Designing a minibinder against a bacterial Nudix hydrolase

Our target is a bacterial protein containing a Nudix hydrolase domain, a fold known for cleaving nucleoside diphosphate derivatives.

Target sequence: MTDDQPSKPYRKGVNAIITCKGKFLIIQKHIYQLNEWNFPGGGREDGETLQENLFRELKEELGADRNDFEMVGVSDHKVEYDYPAEMATKVNGGKYRGQSYSQVVLRFIGNKKKLVFDSKEFRAHMWVKASDLSKYLVFPGQYQNYKAVIDHLVPKSNLIK

We begin with a helical binder of 90 residues.

Starting sequence: MTAEDVKKKYEKGYEYWKDRDEDVAEIYSLMVKIVEALMKFAKKPGSKDKKEAHKNFAEVVKLYKKKKDTPGLADDYEEIRRAIHYALGP

Structure prediction before any mutation:
């Protein structure tokens, strides 16, 4: 007999797939292993729209403002993770099944030199070619999920080298 | 095991180590603060508690580098690292 009632909701959030001149911004948090990387982003706070969530995180994590970006698109594909069973009871008061993050593609049009990365959260950051993403996006299923979003929303003529 | 159970476990770790190794005791003290921040975040998500958790973990990382061989610490370190990862997102 399956236990399907009631299902816990997913915690909503956003990932920011930020491009600039054919490269993608990736970050490494102190909580990651040294070979693990991700796109910046974070969870949604009560009452926030997707854009409010997105730009709050970009301000906090990168020191960037809305006018530093052009929004390219929001993917219809959400990236979802169920929490491991032993974590589900330990985090967020046990109220979430996992996370379901919207994927937003942005073009950075600001000044990279003015970006201020949050050193308490981030160990490192870098701008990488699309062809190198599979080397760094090593969480299970991570690269395949983001490749699908990128292939759909990012013009190939300007990014693939 | 709940977040309150994890907090109690790390409090016991602090009590055990405070008279044995001040750096390990400090790690457990910081880990208690991390669990407290994550518990507050669970009640009302917000940047303040997110930043507190990450700030304290950055300090744990610095101390942990010198104490990796401490019995039981590696498992607790991995537990809190994963708790932050899943509670706060990517």
């Amino acid at each position: 007999m399956t236990d399907d009632q009631p299902s816990k909701p997913y915690r909503k959030g956003v990932n920011a797939i930020i491009t600039c001149k054919g490269k993608f911004l990736i970050i490494q948090k102190h909580i990651y292993q040294l070979n693990e990387w991700n796109f910046p982003g974070g969870g949604r706070e009560d009452g926030e729209t997707l854009q409010e969530n997105l730009f709050r995180e970009l301000k906090e994590e990168l020191g960037a403002d809305r006018n530093d970006f052009e929004m390219v698109g929001v993917s219809d594909h959400k990236v979802e993770y169920d929490y491991p069973a032993e974590m589900a009871t330990k985090v967020n008061g046990g109220k979430y099944r996992g996370q379901s993050y919207s994927q937003v593609v942005l073009r950075f049009i600001g000044n990279k030199k003015k970006l201020v990365f949050d050193s308490k959260e981030f160990r490192a950051h870098m701008w990488v070619k699309a062809s190198d993403l599979s080397k760094y996006l090593v969480f299970p299923g991570q690269y395949q999920n983001y490749k699908a979003v990128i292939d759909h929303l990012v013009p190939k003529s300007n990014l693939i080298k | 095991m709940t977040a309150e159970d994890v907090k109690k476990k790390y409090e016991k770790g602090y009590e055990y180590w405070k008279d044995r190794d001040e750096d390990v005791a400090e790690i457990y003290s910081l880990m208690v603060k991390i669990v407290e921040a994550l518990m507050k975040f669970a009640k009302k998500p917000g940047s303040k508690d997110k930043k507190e958790a990450h700030k304290n973990f950055a300090e744990v990382v610095k101390l942990y580098k010198k104490k990796k061989d401490t019995p039981g610490l590696a498992d607790d370190y991995e537990e809190i690292r994963r708790a932050i990862h899943y509670a706060l997102g990517p």

The site takes in a target loop carrying H30, I31 and Y32, a stretch from Y83 through M87, K90 and V91, strand residues R11 and K29, and an acidic patch around E57 and E60. The binder meets it mostly with helices 3 and 4. Every structure and outcome here is computed, and no affinity has been measured.

Step 1. We try A58F/E79P. The binder's A58, in helix 3, rests against target H30, while its E79, in helix 4, forms a salt bridge with target K90. The predicted binding outcome, compared with the starting design, is a large loss. The variant has no reliable docked arrangement, so we cannot read its contacts. Proline may disrupt the helix as well as removing the charge, and phenylalanine may be too big, but we cannot separate the two. We keep the starting design.

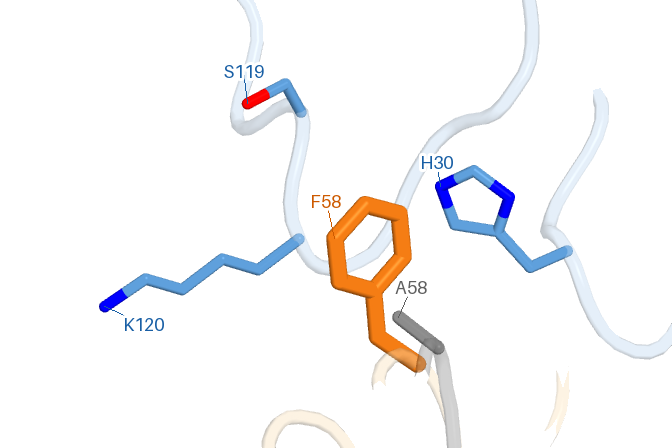
A58F near target H30, S119 and K120, with the old side chain gray, the new one orange and target residues blue. The close-ups each come from a single predicted structure, whose polar contacts are dashed; some don't hold up in repeat predictions, and the text doesn't count them.

Step 2. Next comes A42Y/A87I. Binder A42 touches target N92 and makes a backbone hydrogen bond to K95; binder A87 touches target V91 and makes one to R11. Against the starting design, the pair is likely a setback. The tyrosine reaches target V91, N92 and G94, and the isoleucine still meets V91, but both backbone bonds disappear. Perhaps the larger side chains hold the backbone too far away. We discard both.

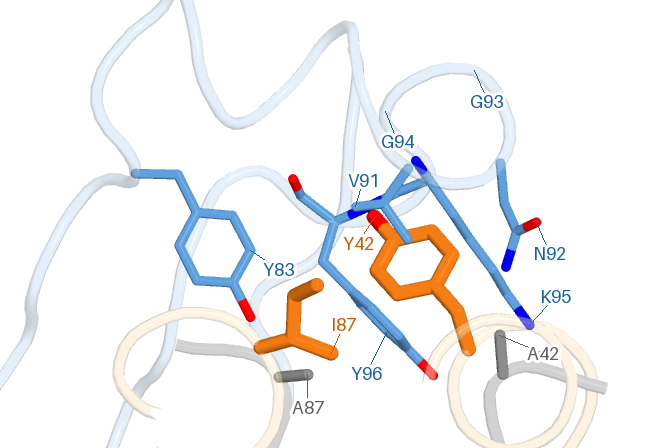
A42Y/A87I beside target Y83 and the stretch from V91 to Y96.

Step 3. With H54D/F57Y we turn to helix 3, where H54 lies against target E121 and F57 against target H30 and I31. The predicted effect on binding, judged against the starting design, is a large reduction. No dependable complex emerges. Aspartate could repel target E121, or the tyrosine hydroxyl could be awkward to bury. Neither mutation stays.

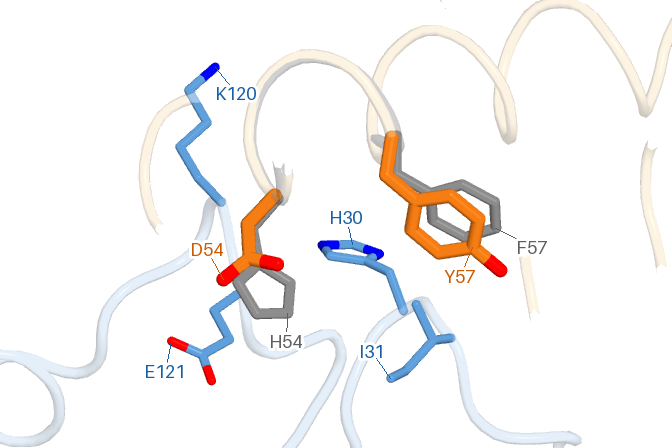
H54D/F57Y, overlaid on the earlier design's pose, with target H30, I31, K120 and E121.

Step 4. Now consider R82L/P90Q. Binder R82 pairs with target E86 and touches M87. The terminal P90 touches target Y101 and hydrogen-bonds through its backbone to K29. Judged against the starting design, the pair confers improved predicted binding. The leucine gives up the salt bridge and only grazes target M87, while the glutamine finds hydrogen bonds to target N15, Y32 and F39. Those bonds may help, but the credit belongs to the pair, which we carry forward.

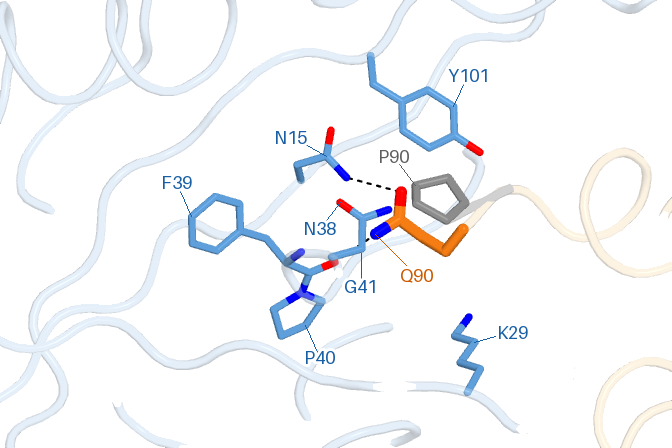
P90Q among target N15, K29, N38, F39, P40, G41 and Y101.

Step 5. We try A3F/P45R. Binder A3 just brushes target T89 and K90, and P45, in a binder loop, touches target E45. The computed outcome, compared with the best design so far, is a wash. The phenylalanine settles against target K90 and V91. The arginine pairs with target D46 and hydrogen-bonds to Y96, but also approaches the positive R11 and K95, so attraction and repulsion may cancel. We adopt neither.

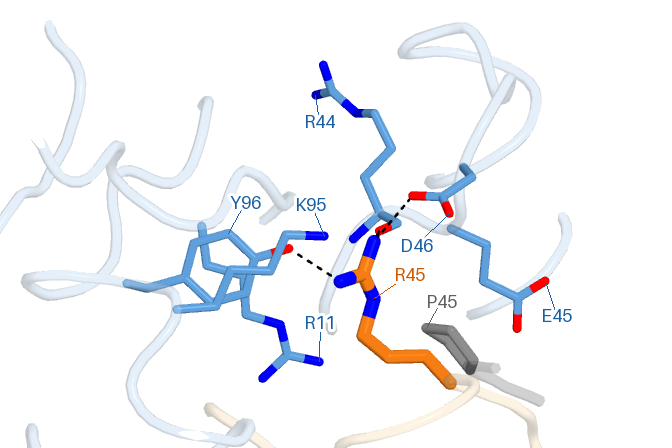
P45R with target R11, R44, E45, D46, K95 and Y96.

Step 6. A83M changes a helix 4 alanine that hardly reaches target M87 and V91. Against the best design so far, it is likely an improvement. The methionine nestles against target M87, K90 and V91, although a few contacts elsewhere lapse. A long, flexible, nonpolar side chain plausibly fills space that alanine leaves empty. As a lone mutation it earns the credit, and we keep it.

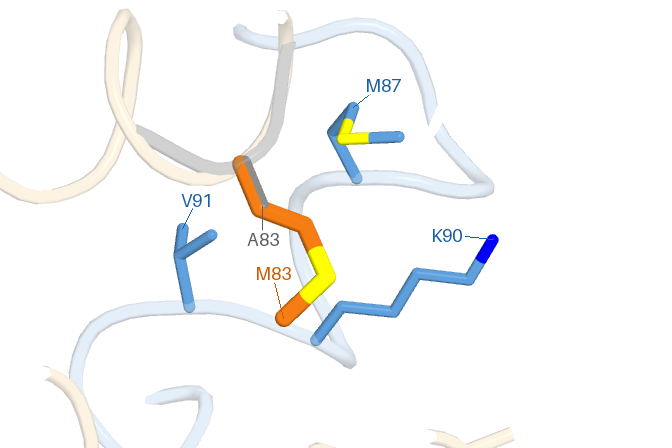
A83M facing target M87, K90 and V91.

Step 7. R81L replaces a binder arginine that lies along target I31 and hydrogen-bonds to its backbone. The modelled effect on binding, judged against the best design so far, is a reduction. Leucine scarcely reaches target I31 and cannot make that bond, and the backbone bond from binder Y86 to target Y83 also goes. Arginine's reach and polar tip seem to matter, even beside a hydrophobic residue, so it stays.

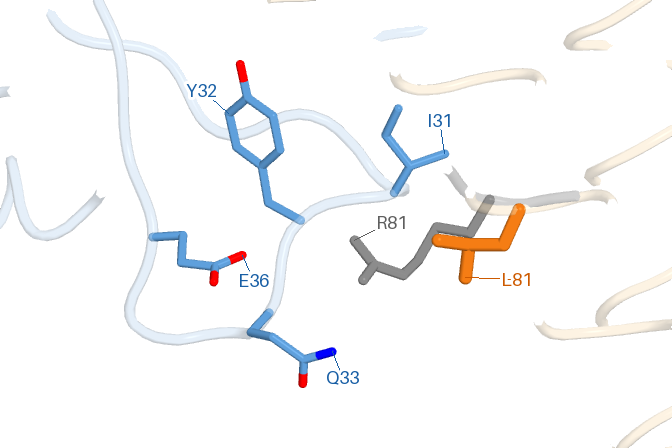
R81L beside target I31, Y32, Q33 and E36.

Step 8. Next is M83Y/H85V. Binder M83 touches target M87, K90 and V91, and binder H85 touches target I31 and Y32. Judged against the best design so far, the pair confers sharply diminished predicted binding. The tyrosine loses target M87, the valine loses Y32, and binder E79 loses its salt bridge. A rigid ring may fit poorly at 83, and valine may be too short at 85. We drop both.

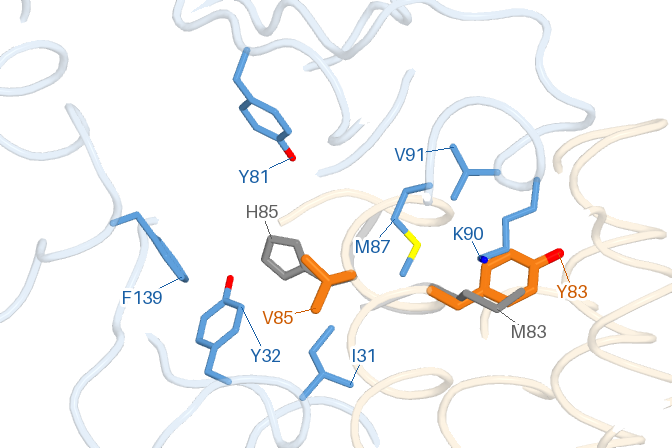
M83Y/H85V with target I31, Y32, Y81, M87, K90, V91 and F139.

Step 9. A87G trims the binder alanine that touches target V91 and bonds through its backbone to R11. The predicted outcome, compared with the best design so far, is a wash. Glycine loses the V91 contact but keeps the bond. Together with step 2, this suggests that a close backbone approach matters more here than side-chain contact. We retain alanine.

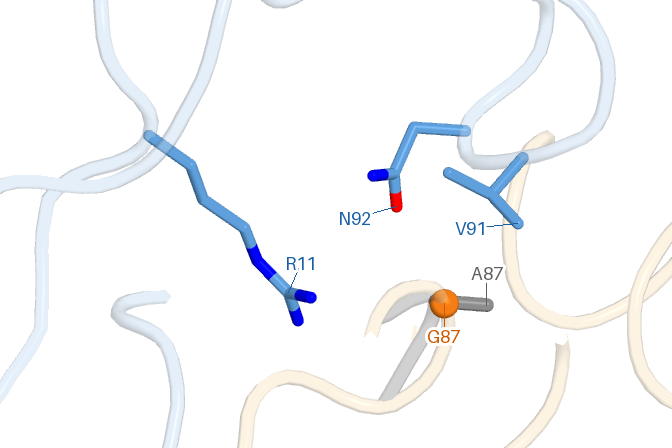
A87G near target R11, V91 and N92.

Step 10. In F41Q/I84L, the binder's F41 starts against target R11 and its I84 against target I31. Relative to the best design so far, the pair is likely a wash. Glutamine only skims R11, while leucine maintains the I31 contact. The aromatic ring appears dispensable in this combination, and the similar hydrophobic side chains at 84 seem to do the same job. Neither is carried forward.

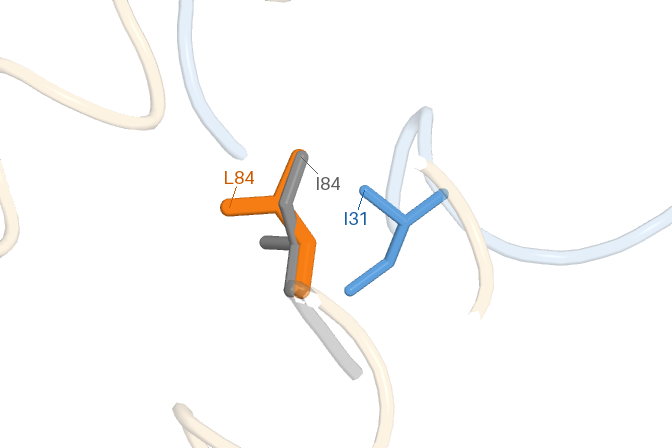
I84L next to target I31.

Step 11. We try F41L/E78L. Binder F41 leans on target R11, and binder E78 has only a faint contact with target Q33. The computed effect on binding, judged against the best design so far, is a large reduction. Neither leucine holds a lasting target contact, and backbone bonds from binder Y86 and Q90 vanish. Since weakening the R11 contact was tolerated in step 10, the local contacts do not explain so large a drop. We discard the pair.

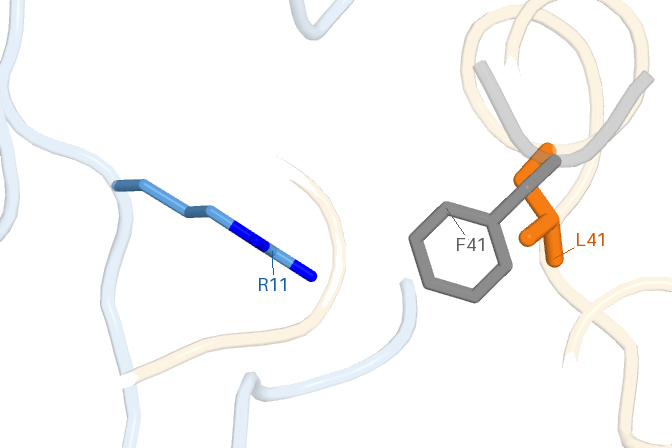
F41L next to target R11.

Step 12. L88V shortens a helix 4 residue that makes glancing contact with target R11 and G43. Judged against the best design so far, it confers no appreciable change in predicted binding. Valine is similarly marginal, brushing target G43 and Y101, so this side chain probably contributes little to the interface. Leucine stays.

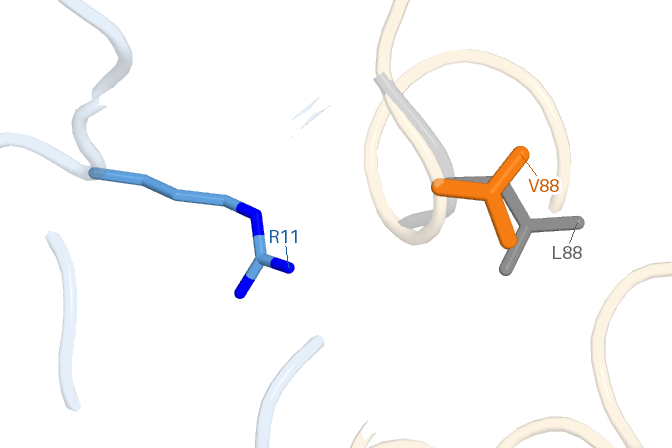
L88V near target R11.

Step 13. H54Y enlarges the binder ring that sits against target E121. The modelled outcome, compared with the best design so far, is a wash. Tyrosine keeps that contact and adds a hydrogen bond to target K29, while binder Q90 loses its bond to target Y32. The exchange may simply balance out, and we keep histidine.

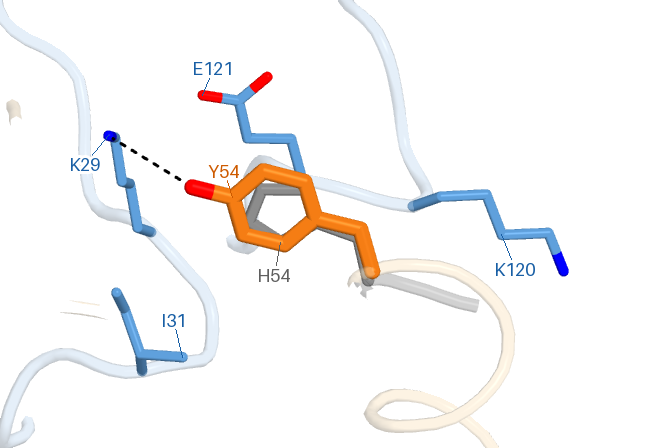
H54Y with target K29, I31, K120 and E121.

Step 14. Now take H85F/Q90P, which restores the original terminal proline. Binder H85 touches target I31 and Y32, and binder Q90 hydrogen-bonds to target N15, Y32 and F39. Against the best design so far, the pair is likely an improvement. Phenylalanine contacts target I31, Y32 and F139, while proline regains the backbone bond to K29 and meets target Y81. A nonpolar ring plausibly suits this hydrophobic cluster, though neither mutation is tested alone. We keep both.

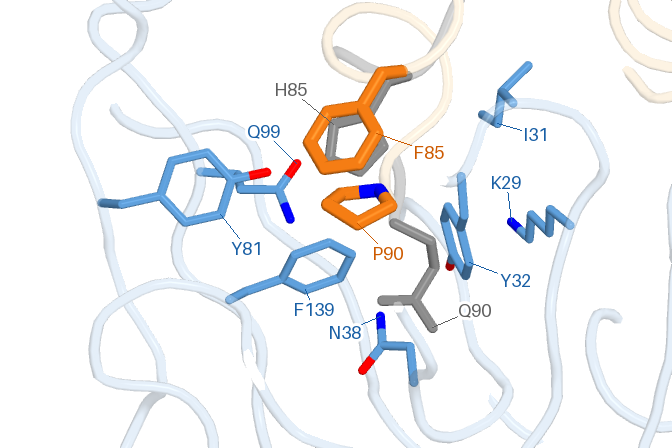
H85F/Q90P among target K29, I31, Y32, N38, Y81, Q99 and F139.

Step 15. We try H54Y/M83L. Binder H54 touches target E121, and binder M83 touches target M87, K90 and V91. The predicted effect on binding, judged against the best design so far, is neutral. Tyrosine again bonds to target K29, and leucine holds M87 and K90 but loses V91. Leucine seems a workable substitute in this pairing, but we adopt neither mutation.

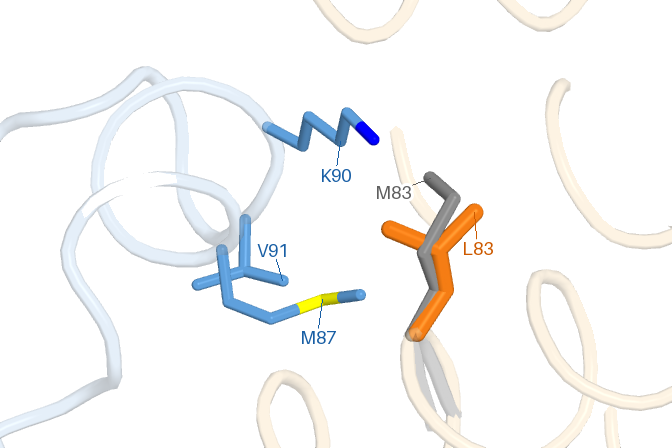
M83L facing target M87, K90 and V91.

The best design overall comes from step 14 and carries R82L/A83M/H85F. Its interface is modelled with confidence, and its predicted binding is far better than that of the starting design.

Final sequence: MTAEDVKKKYEKGYEYWKDRDEDVAEIYSLMVKIVEALMKFAKKPGSKDKKEAHKNFAEVVKLYKKKKDTPGLADDYEEIRLMIFYALGP

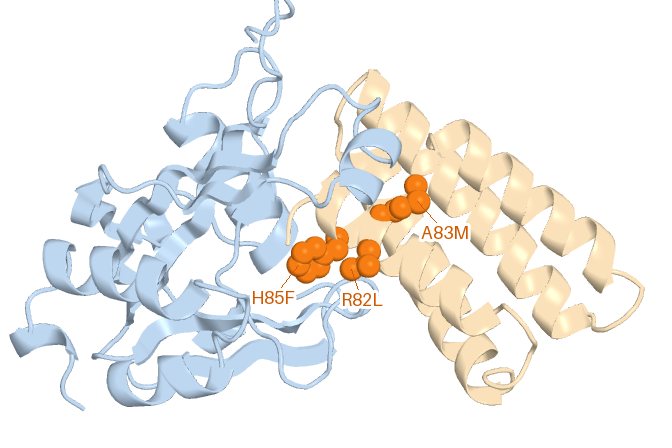
The final complex, with the target pale blue, the binder pale orange and side chains that differ from the start as orange spheres.

So what does this target want? The predictions favor an interface carried by binder helix 4, with a long nonpolar side chain at 83 for target M87, K90 and V91, and arginine at 81 for the backbone of target I31. These have the most direct support. They also favor, with credit shared, phenylalanine at 85 for target I31, Y32 and F139, leucine at 82 and proline at 90. Binder F57, I84 and Y86 supply further hydrophobic contact, E79 and K50 meet opposite charges, and a small residue suits 87.

The predictions disfavor leucine at binder position 81. They also warn, from paired mutations only, against added bulk at 42 and 87, and against A58F/E79P, H54D/F57Y, M83Y/H85V and F41L/E78L. Extra contacts alone are not enough: the predictions favor filling the hydrophobic patches while preserving the backbone hydrogen bonds around them.